# Sequence Variation in a Minibinder Against a Fungal BTB Domain-Containing Protein

The target is a BTB domain-containing protein from the fungus *Lasiodiplodia*, and the chain shown may be one domain of it. BTB domains are widely known as protein-protein interaction modules. The binder is an 83-residue minibinder. All structures and binding outcomes below are computed; none has been measured.

Target sequence: MDDKTKKSDLDRCGWLTSCWDTIERVDEMRESPETRDFTIHCGVREFKVHSELLSLRSKYFSRMFHHPYLETLSNKIEFPDDDPDAIADMVDYMYSTSFYRMQIDQSFAAFIHRSAQLFIIADKYEVKSLRSTVLEAFEWALKARPPKDWSATELRQLINMVYDSTIQGSELRPILVNALGNPLFDKLLDGMREGLYESPDFLYELMLSMRSHRLGPHAMVFFNDYPYLSF

Starting binder sequence: MSRYYLFYLLKVPKKLKDGKVEIVSVFAVTRVEETEEGAKLTITIGDRVVKATVEKYPGITESELDRQIYIVVLRVKMAVANE

The two are predicted to dock like this:
């Protein structure tokens, strides 16, 4: 395929030239493993990477490399509390053409769970493009999987992971709560009732979501109607 | 045969009313059915679904295939914006 024609079409907007330069720079680093100058340790795993790539893709690492701390002097950092598979996915994303991949033989539940874990990592390490992409994929997968295909165990594990790993205000929570507001989940949620007591924040936020639907914009019109009627 | 989804958050230009150009983010889901001969793509952007193909050349690398798919997805996004 002649790349000259493709580049010409994309250059029509002017900004796409900058996108191609970034892609080419990332590809150069991907093809040059011998120039990897930094190591991320996570549990028993290590990831040899380019500090330039980390700075390019992450504000967290960009700030770290601009301030000479112990990590920059030793060319390594340890993430002992992070999920090693999520760190691996983050590194893979940084070396990619900015896509996130799901194999079709991977279970939807496993993908959703892994996507939530990856969102948490991308948010923590300020990989903005990954953070946004994975959040959209998380929501897409929740909507794409039929509610009847979920087991109580799978759903319980997802709720626990999201709520144990986030605080109030995390974008994961309203997406999860809104998806579970589908009435086809009612039987499944009732069947896991005892486990839900272990996630009181989930129950509270589900109640708020149900309240919000009942008190939508037309509830404000109700208050206005009362003054008119009390003539 | 290999089958997978690719998720993209595309950064694309959008013309504003005053003629200025803003870069916006567009989510795209691409189902890929990959064979020795190429890749069949089913690209979903919003409520639009477009089918496309990418042909493999002898010796194509994984990175080159990924780049070709990305270009096709981006072209599809630009085409649906013009409708």

The site on the target has three parts. The first is a helical surface bearing Trp15, Leu16, Cys19, Trp20, Ile23, Asp27 and Arg30. The second is an exposed strand, Tyr100 to Gln103, flanked by loop residues Thr97 to Phe99 and Ile104. The third is a helical region that includes Ser132, Thr133, Glu136, Ala137 and Trp140. The surface is thus largely nonpolar and aromatic, with charged residues set among the greasy ones.

The binder meets it with two strands and a helix. In its first strand, the backbones of Arg3, Tyr5 and Phe7 hydrogen-bond with those of the target's Ile104, Met102 and Tyr100. Tyr4, Leu6 and Tyr8 lie toward the target's Phe99, Arg101 and Gln103, while Tyr5, Phe7 and Leu9 lie toward its helical residues. The binder's helix, through Asp66, Arg67, Tyr70, Ile71 and Leu74, covers Trp20 and its neighbors.

Each variant below is compared with the parent sequence, the best design so far. A variant becomes the new parent only if it is predicted to bind better; otherwise its substitutions are dropped.

## 1. Arg3→Lys with Asp66→Asn

Arg3, at the start of the binder's first strand, pairs through its backbone with the target's Ile104 and packs against it. Asp66, on the binder's helix, touches Phe99 and forms a salt bridge with Arg101 of the target.

Predicted binding is essentially unchanged, and the parent sequence stands. Lys3 keeps both contacts with Ile104. Asn66 still touches Phe99 and replaces the salt bridge with a hydrogen bond to Arg101, while the binder's Glu62 gains a salt bridge to the same arginine. That new charge pairing may compensate for the one lost at position 66.

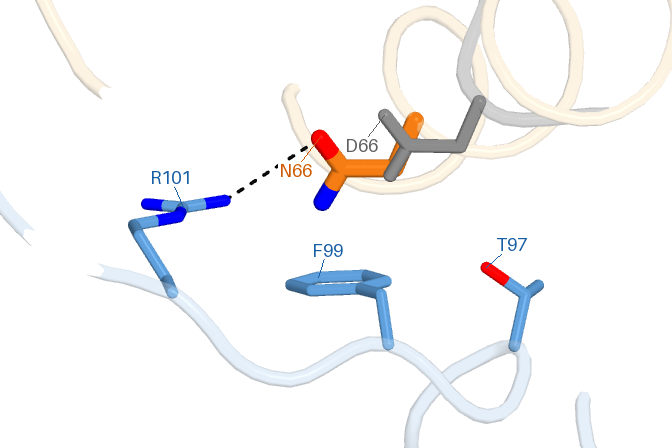
Close-up of Asp66→Asn with target residues Thr97, Phe99 and Arg101; the old side chain is gray, the new one orange and the target's residues blue. Dashes in these pictures mark polar contacts in a single prediction; the text counts only contacts that most of the models share.

## 2. Tyr4→Ile with Asp66→Leu

In the parent, the binder's Tyr4 lies on the target's Arg101 and Gln103, and Asp66 again supplies the salt bridge to Arg101.

This variant is predicted to bind far worse. Ile4 now touches Ile104 instead, and Leu66 keeps only Phe99. The binder's Arg3 loses its contacts with Ile104, including the backbone pairing. Both substitutions put a purely nonpolar side chain near a charged arginine, a likely source of the loss, though their shares cannot be separated.

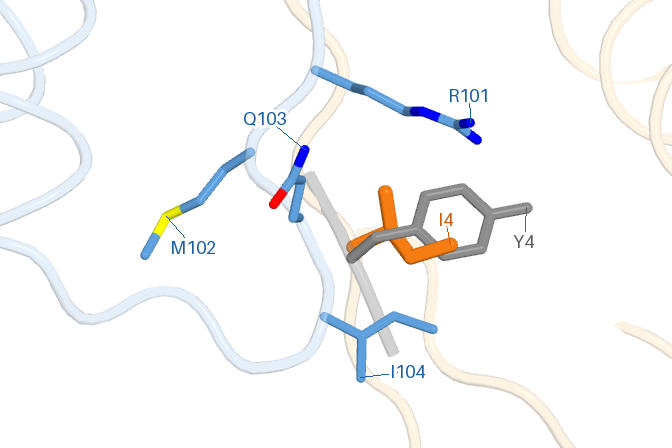
Close-up of Tyr4→Ile with target residues Arg101, Met102, Gln103 and Ile104.

## 3. Tyr57→Leu with Ile71→Phe

Tyr57 sits in a binder loop and has no steady contact with the target. Ile71, on the binder's helix, packs against the target's Trp20.

The pair of substitutions is predicted to diminish binding. This is not for want of contacts at position 71: Phe71 reaches Leu16, Cys19, Trp20 and Ile23. Elsewhere, the binder's Phe27 loses Ala137. The bulk of phenylalanine may fit at some cost to its surroundings, but the contacts do not settle the matter, and Tyr57→Leu may contribute.

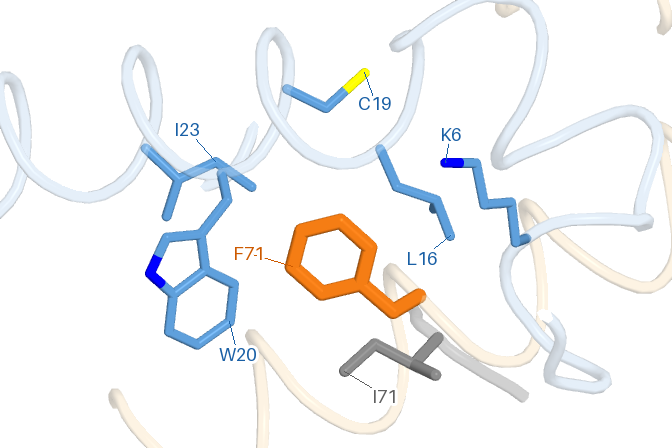
Close-up of Ile71→Phe with target residues Lys6, Leu16, Cys19, Trp20 and Ile23.

## 4. Tyr4→Gln with Leu6→Ile

Both residues belong to the binder's first strand. Tyr4 covers the target's Arg101 and Gln103; Leu6 sits against Phe99 and Arg101.

A large predicted loss follows. The modelled complex is too uncertain for new contacts to be read at either position. Glutamine is polar but lacks the aromatic ring of tyrosine, which may matter beside Arg101; the part played by Leu6→Ile remains unknown.

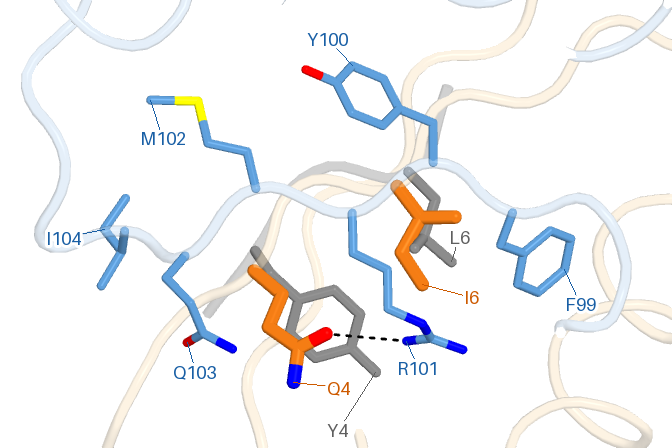
Close-up of Tyr4→Gln and Leu6→Ile with target residues Phe99, Tyr100, Arg101, Met102, Gln103 and Ile104.

## 5. Arg3→Thr with Leu74→Ile

Arg3 pairs with and packs on the target's Ile104. Leu74, toward the end of the binder's helix, rests on Leu16.

The variant is predicted to bind worse. Thr3 preserves both contacts with Ile104, whereas Ile74 exchanges Leu16 for Trp15. The binder's Phe27 and Arg31 also lose their respective contacts with Ala137 and Ile104. Leucine and isoleucine are equally greasy but differently shaped, so a poorer fit at position 74 is a plausible reason, though not an isolated one.

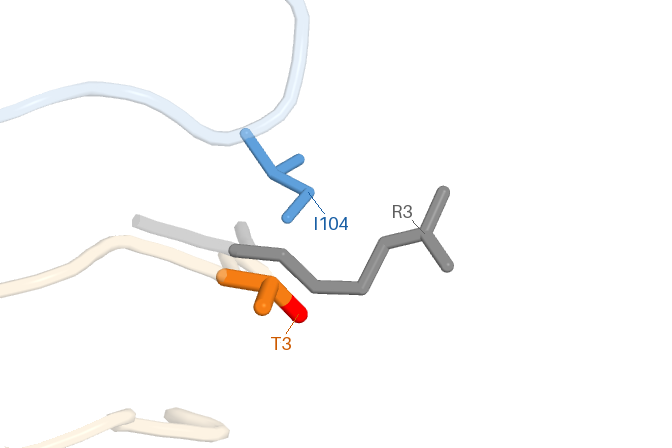
Close-up of Arg3→Thr with target residue Ile104.

## 6. Phe7→Tyr with Leu9→Phe

Phe7 is central to the binder's first strand: its backbone pairs with the target's Tyr100, and its ring packs among Tyr100, Met102, Phe111, Ala137 and Trp140. Leu9 lies nearby on Ser132 and Thr133.

Together the substitutions are predicted to weaken binding severely. The binder shifts in its modelled position. Tyr7 keeps its backbone pairing and most of its packing but loses Met102; Phe9 touches Ser132 and Glu136; and the binder's Phe27 leaves Ala137 and Trp140. A likely reason is that the added hydroxyl and the larger ring crowd a closely packed region.

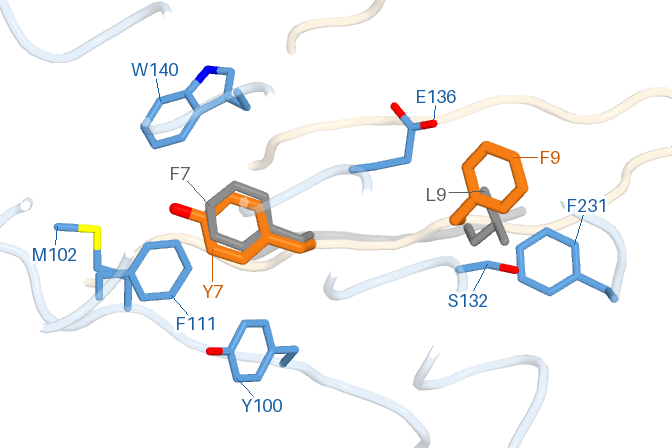
Close-up of Phe7→Tyr and Leu9→Phe with target residues including Tyr100, Met102, Phe111, Ser132, Glu136 and Trp140.

## 7. Leu9→Tyr with Ile71→Leu

Here the parent residues are Leu9, on the target's Ser132 and Thr133, and Ile71, on its Trp20.

The result is a predicted loss. Tyr9 gains Glu136 while keeping its earlier neighbors, and Leu71 remains on Trp20. However, the binder's Phe27 again loses Ala137 and Trp140, and Arg31 loses Ile104. The size of tyrosine at position 9 may disturb the packing around it, although Ile71→Leu cannot be excluded as a cause.

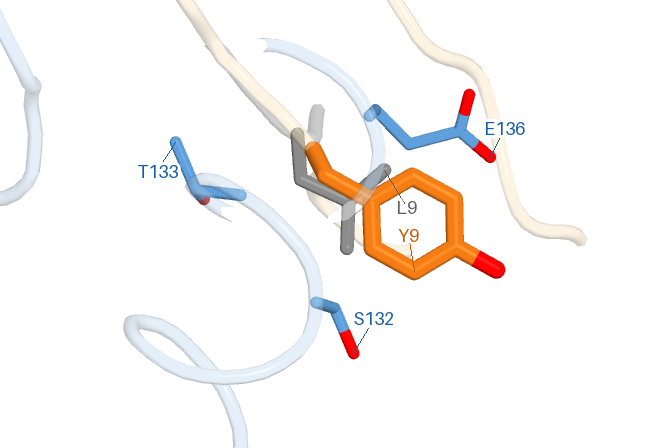
Close-up of Leu9→Tyr with target residues Ser132, Thr133 and Glu136.

## 8. Arg3→Glu with Leu6→Asp

Arg3 pairs with the target's Ile104 at the strand's edge, and Leu6 packs against Phe99 and Arg101.

Binding is predicted to be far worse, even though Asp6 forms a salt bridge with Arg101. Asp6 also touches Ser98 but no longer covers Phe99. Glu3 still packs on Ile104 without its backbone pairing, and the binder's Phe7 turns to Phe99, giving up Ala137 and Trp140. A charged side chain suits Arg101 but not the greasy ring beside it, which may explain much of the loss.

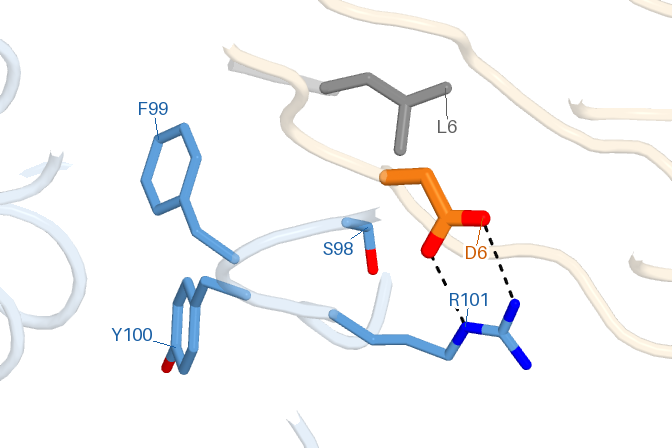
Close-up of Leu6→Asp with target residues Ser98, Phe99, Tyr100 and Arg101.

## 9. Tyr4→Thr with Pro13→Leu

Tyr4 covers the target's Arg101 and Gln103. Pro13, at the far end of the same binder strand, packs against Trp15.

This variant also shows a large predicted loss, and its modelled complex is not reliable enough to yield contacts. Threonine is much smaller than tyrosine and has no ring to lay over Arg101, a probable contributor. Whether Pro13→Leu does harm on its own cannot be told.

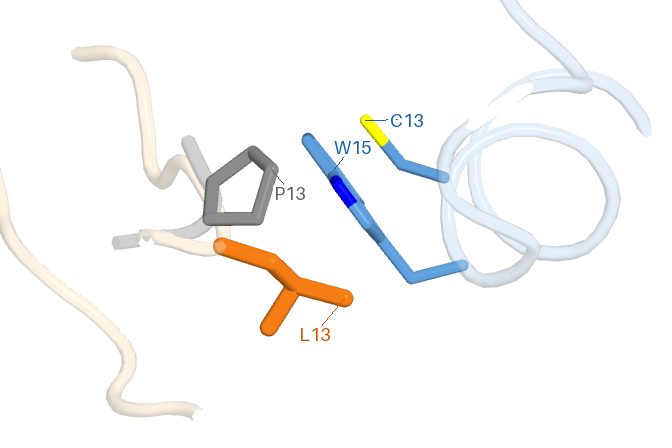
Close-up of Pro13→Leu, with the variant laid onto the earlier design's pose, and target residues Cys13 and Trp15.

## 10. Arg3→Glu with Leu9→Met

Arg3 once more contributes its backbone pairing and packing at the target's Ile104, while Leu9 touches Ser132 and Thr133.

The combination is predicted to boost binding, so both Glu3 and Met9 are carried into a new parent sequence. Glu3 retains the two contacts with Ile104. Met9 keeps Ser132 and Thr133 and adds Glu136, while the binder's Arg31 loses Ile104. Methionine is long and flexible without the bulk of a ring, which may let it extend over this patch; the share due to Glu3 is not isolated.

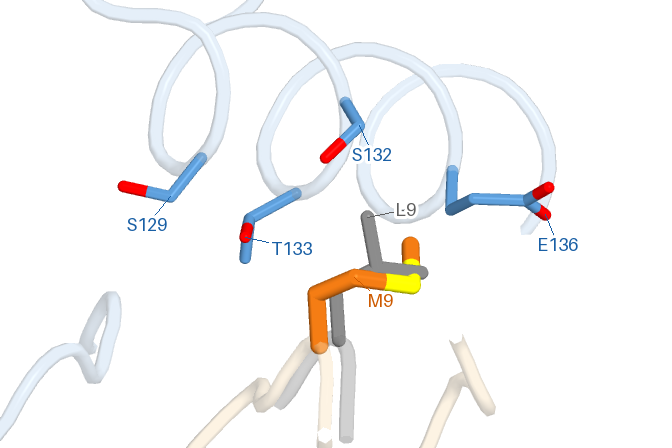
Close-up of Leu9→Met with target residues Ser129, Ser132, Thr133 and Glu136.

## 11. Met9→Thr with Arg75→Glu

In the new parent, Met9 packs on the target's Ser132, Thr133 and Glu136. Arg75, on the binder's helix, has no steady target contact.

The variant is predicted to bind worse. Thr9 touches Ser132, and its backbone hydrogen-bonds to Thr133, but packing on Thr133 and Glu136 disappears. The shorter side chain probably covers less of the target. Glu75 makes no steady contact either, so its influence is unclear.

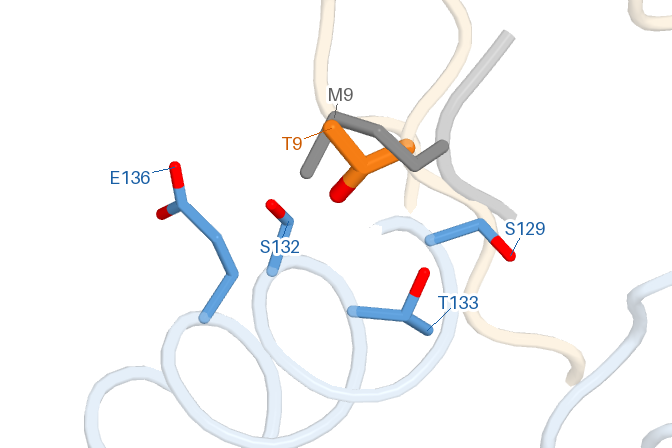
Close-up of Met9→Thr with target residues Ser129, Ser132, Thr133 and Glu136.

## 12. Tyr4→Phe with Glu62→Asp

Tyr4 still lies on the target's Arg101 and Gln103. Glu62, near the start of the binder's helix, has no steady contact in this parent.

Despite the modest chemistry of both changes, a large predicted loss results. Phe4 touches the same two residues as tyrosine did, and Asp62 remains without a steady partner. The contacts therefore do not explain the outcome. The missing tyrosine hydroxyl, the one polar group lost at position 4, is a candidate reason, with Glu62→Asp as a possible contributor.

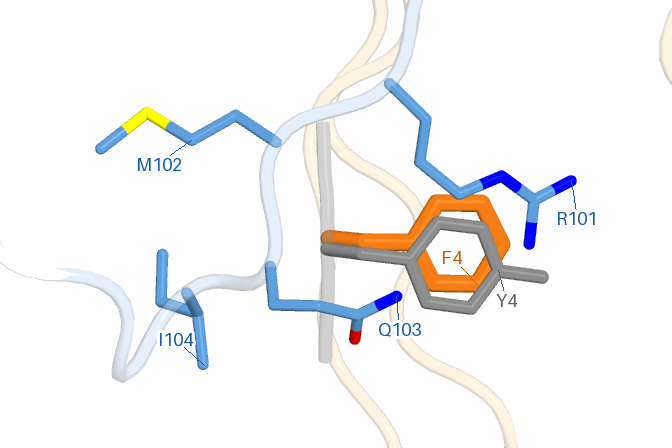
Close-up of Tyr4→Phe with target residues Arg101, Met102, Gln103 and Ile104.

## 13. Ser63→Arg with Met78→Ala

Ser63, early in the binder's helix, hydrogen-bonds to the target's Arg30. Met78, near the helix's far end, packs on Leu10 and Trp15.

No meaningful change in binding is predicted, and the parent is retained. Arg63 forms a salt bridge with Glu31 but also lies against the like-charged Arg30, so attraction and repulsion may roughly offset each other. Ala78 only grazes the target, while the binder's Leu74 and Lys77 gain contacts with Cys19 and Trp15.

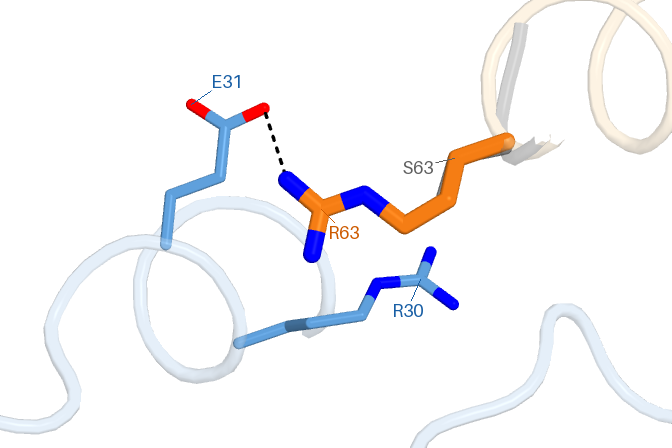
Close-up of Ser63→Arg with target residues Arg30 and Glu31.

## 14. Met9→Thr with Ile71→Met

Met9 spans the target's Ser132, Thr133 and Glu136, and Ile71 packs on Trp20.

These substitutions bring a predicted loss. Thr9 forms a hydrogen bond to Glu136 and a backbone hydrogen bond to Thr133, but its packing is gone. Met71 stays on Trp20, and the binder's Met78 gains Leu16. As in the earlier threonine variant, reduced nonpolar coverage at position 9 is the likelier reason, though the partner substitution differs.

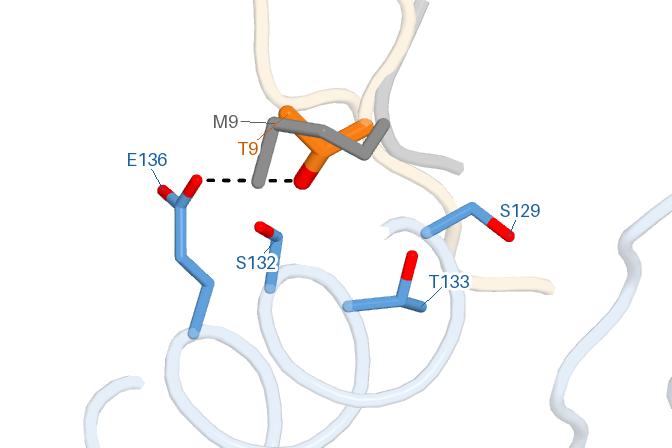
Close-up of Met9→Thr with target residues Ser129, Ser132, Thr133 and Glu136.

## 15. Leu6→Phe with Val21→Phe

Leu6 packs against the target's Phe99 and Arg101. Val21, on the binder's second strand, has no steady contact.

The variant is predicted to bind far worse. Phe6 keeps Phe99 but loses Arg101, and the binder's Tyr8 moves from Phe99 to Ser98. Phe21 gains Leu10 and Cys13 without rescuing the design. The larger ring at position 6 may displace its neighbors, but the two added rings are not tested apart.

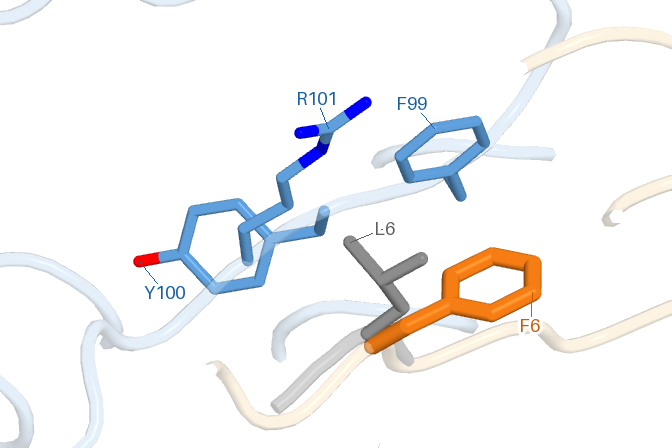
Close-up of Leu6→Phe with target residues Phe99, Tyr100 and Arg101.

## 16. Tyr4→Asn with Lys15→Gln

Tyr4 holds its place on the target's Arg101 and Gln103, while Lys15, at the end of the binder's first strand, has no steady target contact.

A predicted loss follows. Asn4 makes only slight contact with Arg101 and Met102. Glu3 gives up both its pairing and its packing at Ile104, and Tyr5 loses the same target residue. Asparagine is polar but small and ringless, so it probably cannot replace tyrosine's coverage. Gln15 makes no steady contact.

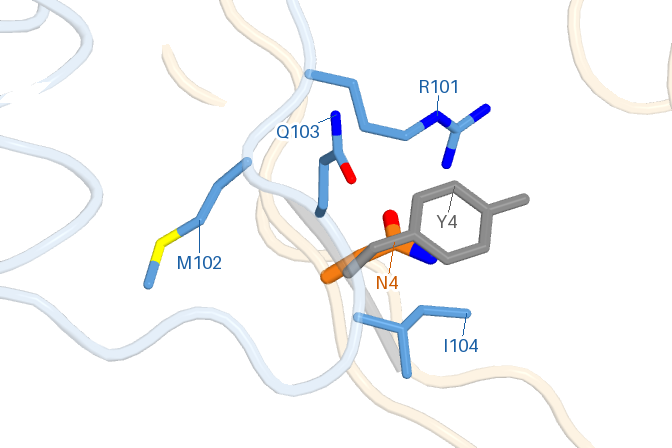
Close-up of Tyr4→Asn with target residues Arg101, Met102, Gln103 and Ile104.

## 17. Ile71→Met with Lys77→Ala

Ile71 packs on the target's Trp20 from the middle of the binder's helix. Lys77, further along, touches nothing steadily.

The variant is predicted to bind better, and both substitutions enter the parent sequence. Met71 covers Leu16 as well as Trp20; the binder's Leu74 gains Cys19, and Met78 gains Leu16. Methionine's length and flexibility may help the helix cover this greasy surface. Ala77 has no steady contact, so its contribution remains open.

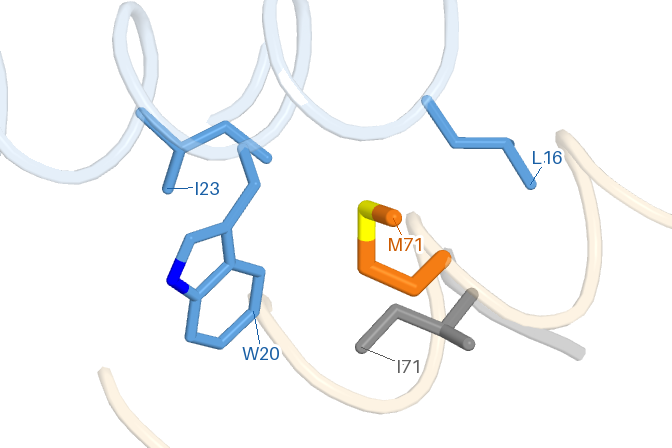
Close-up of Ile71→Met with target residues Leu16, Trp20 and Ile23.

## The Resulting Design

The last variant is the overall best. It differs from the starting sequence by Arg3→Glu, Leu9→Met, Ile71→Met and Lys77→Ala, and is predicted to bind better than the start, with a confidently modelled interface.

Final binder sequence: MSEYYLFYMLKVPKKLKDGKVEIVSVFAVTRVEETEEGAKLTITIGDRVVKATVEKYPGITESELDRQIYMVVLRVAMAVANE

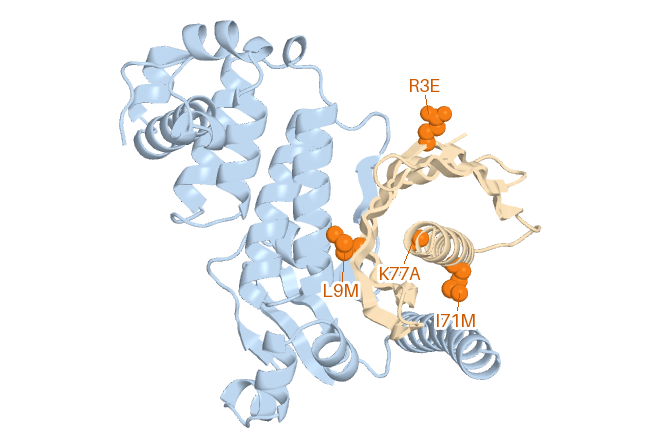
The whole final complex, with the target in pale blue, the binder in pale orange and the side chains that differ from the start as orange spheres.

## What This Target Wants from a Binder

The predictions favor a binder strand paired with the target's Tyr100 to Ile104 and a helix laid over Leu16, Cys19, Trp20 and Ile23. Position 4 is the most consistent lesson: the predictions favor tyrosine beside Arg101 and Gln103, and isoleucine, glutamine, threonine, phenylalanine and asparagine all accompany losses. Both ring and hydroxyl seem useful, although every one of these changes had a partner.

At position 6, leucine is favored against Phe99 and Arg101; isoleucine, aspartate and phenylalanine each appear in much weaker predicted binders. Phenylalanine at position 7 fills the space near Trp140, and its one replacement, tyrosine, came with a large loss. Position 9 appears to want a long, flexible, nonpolar side chain: methionine appears in the improved design, while aromatic rings and threonine do not fare well.

Position 3 is more permissive, since its backbone pairing with Ile104 can survive several side chains. On the helix, methionine at position 71 is promising but not proven alone, having also appeared in a weaker variant beside Thr9. An acidic or hydrogen-bonding residue at position 66 suits Arg101, whereas leucine there accompanied a large loss.

What to avoid, on these predictions, is bulk at positions 6 and 9, charge against Phe99, and any trade of Tyr4 for a smaller or less polar residue. New contacts alone are a poor guide: several variants gain them and are still predicted to bind worse.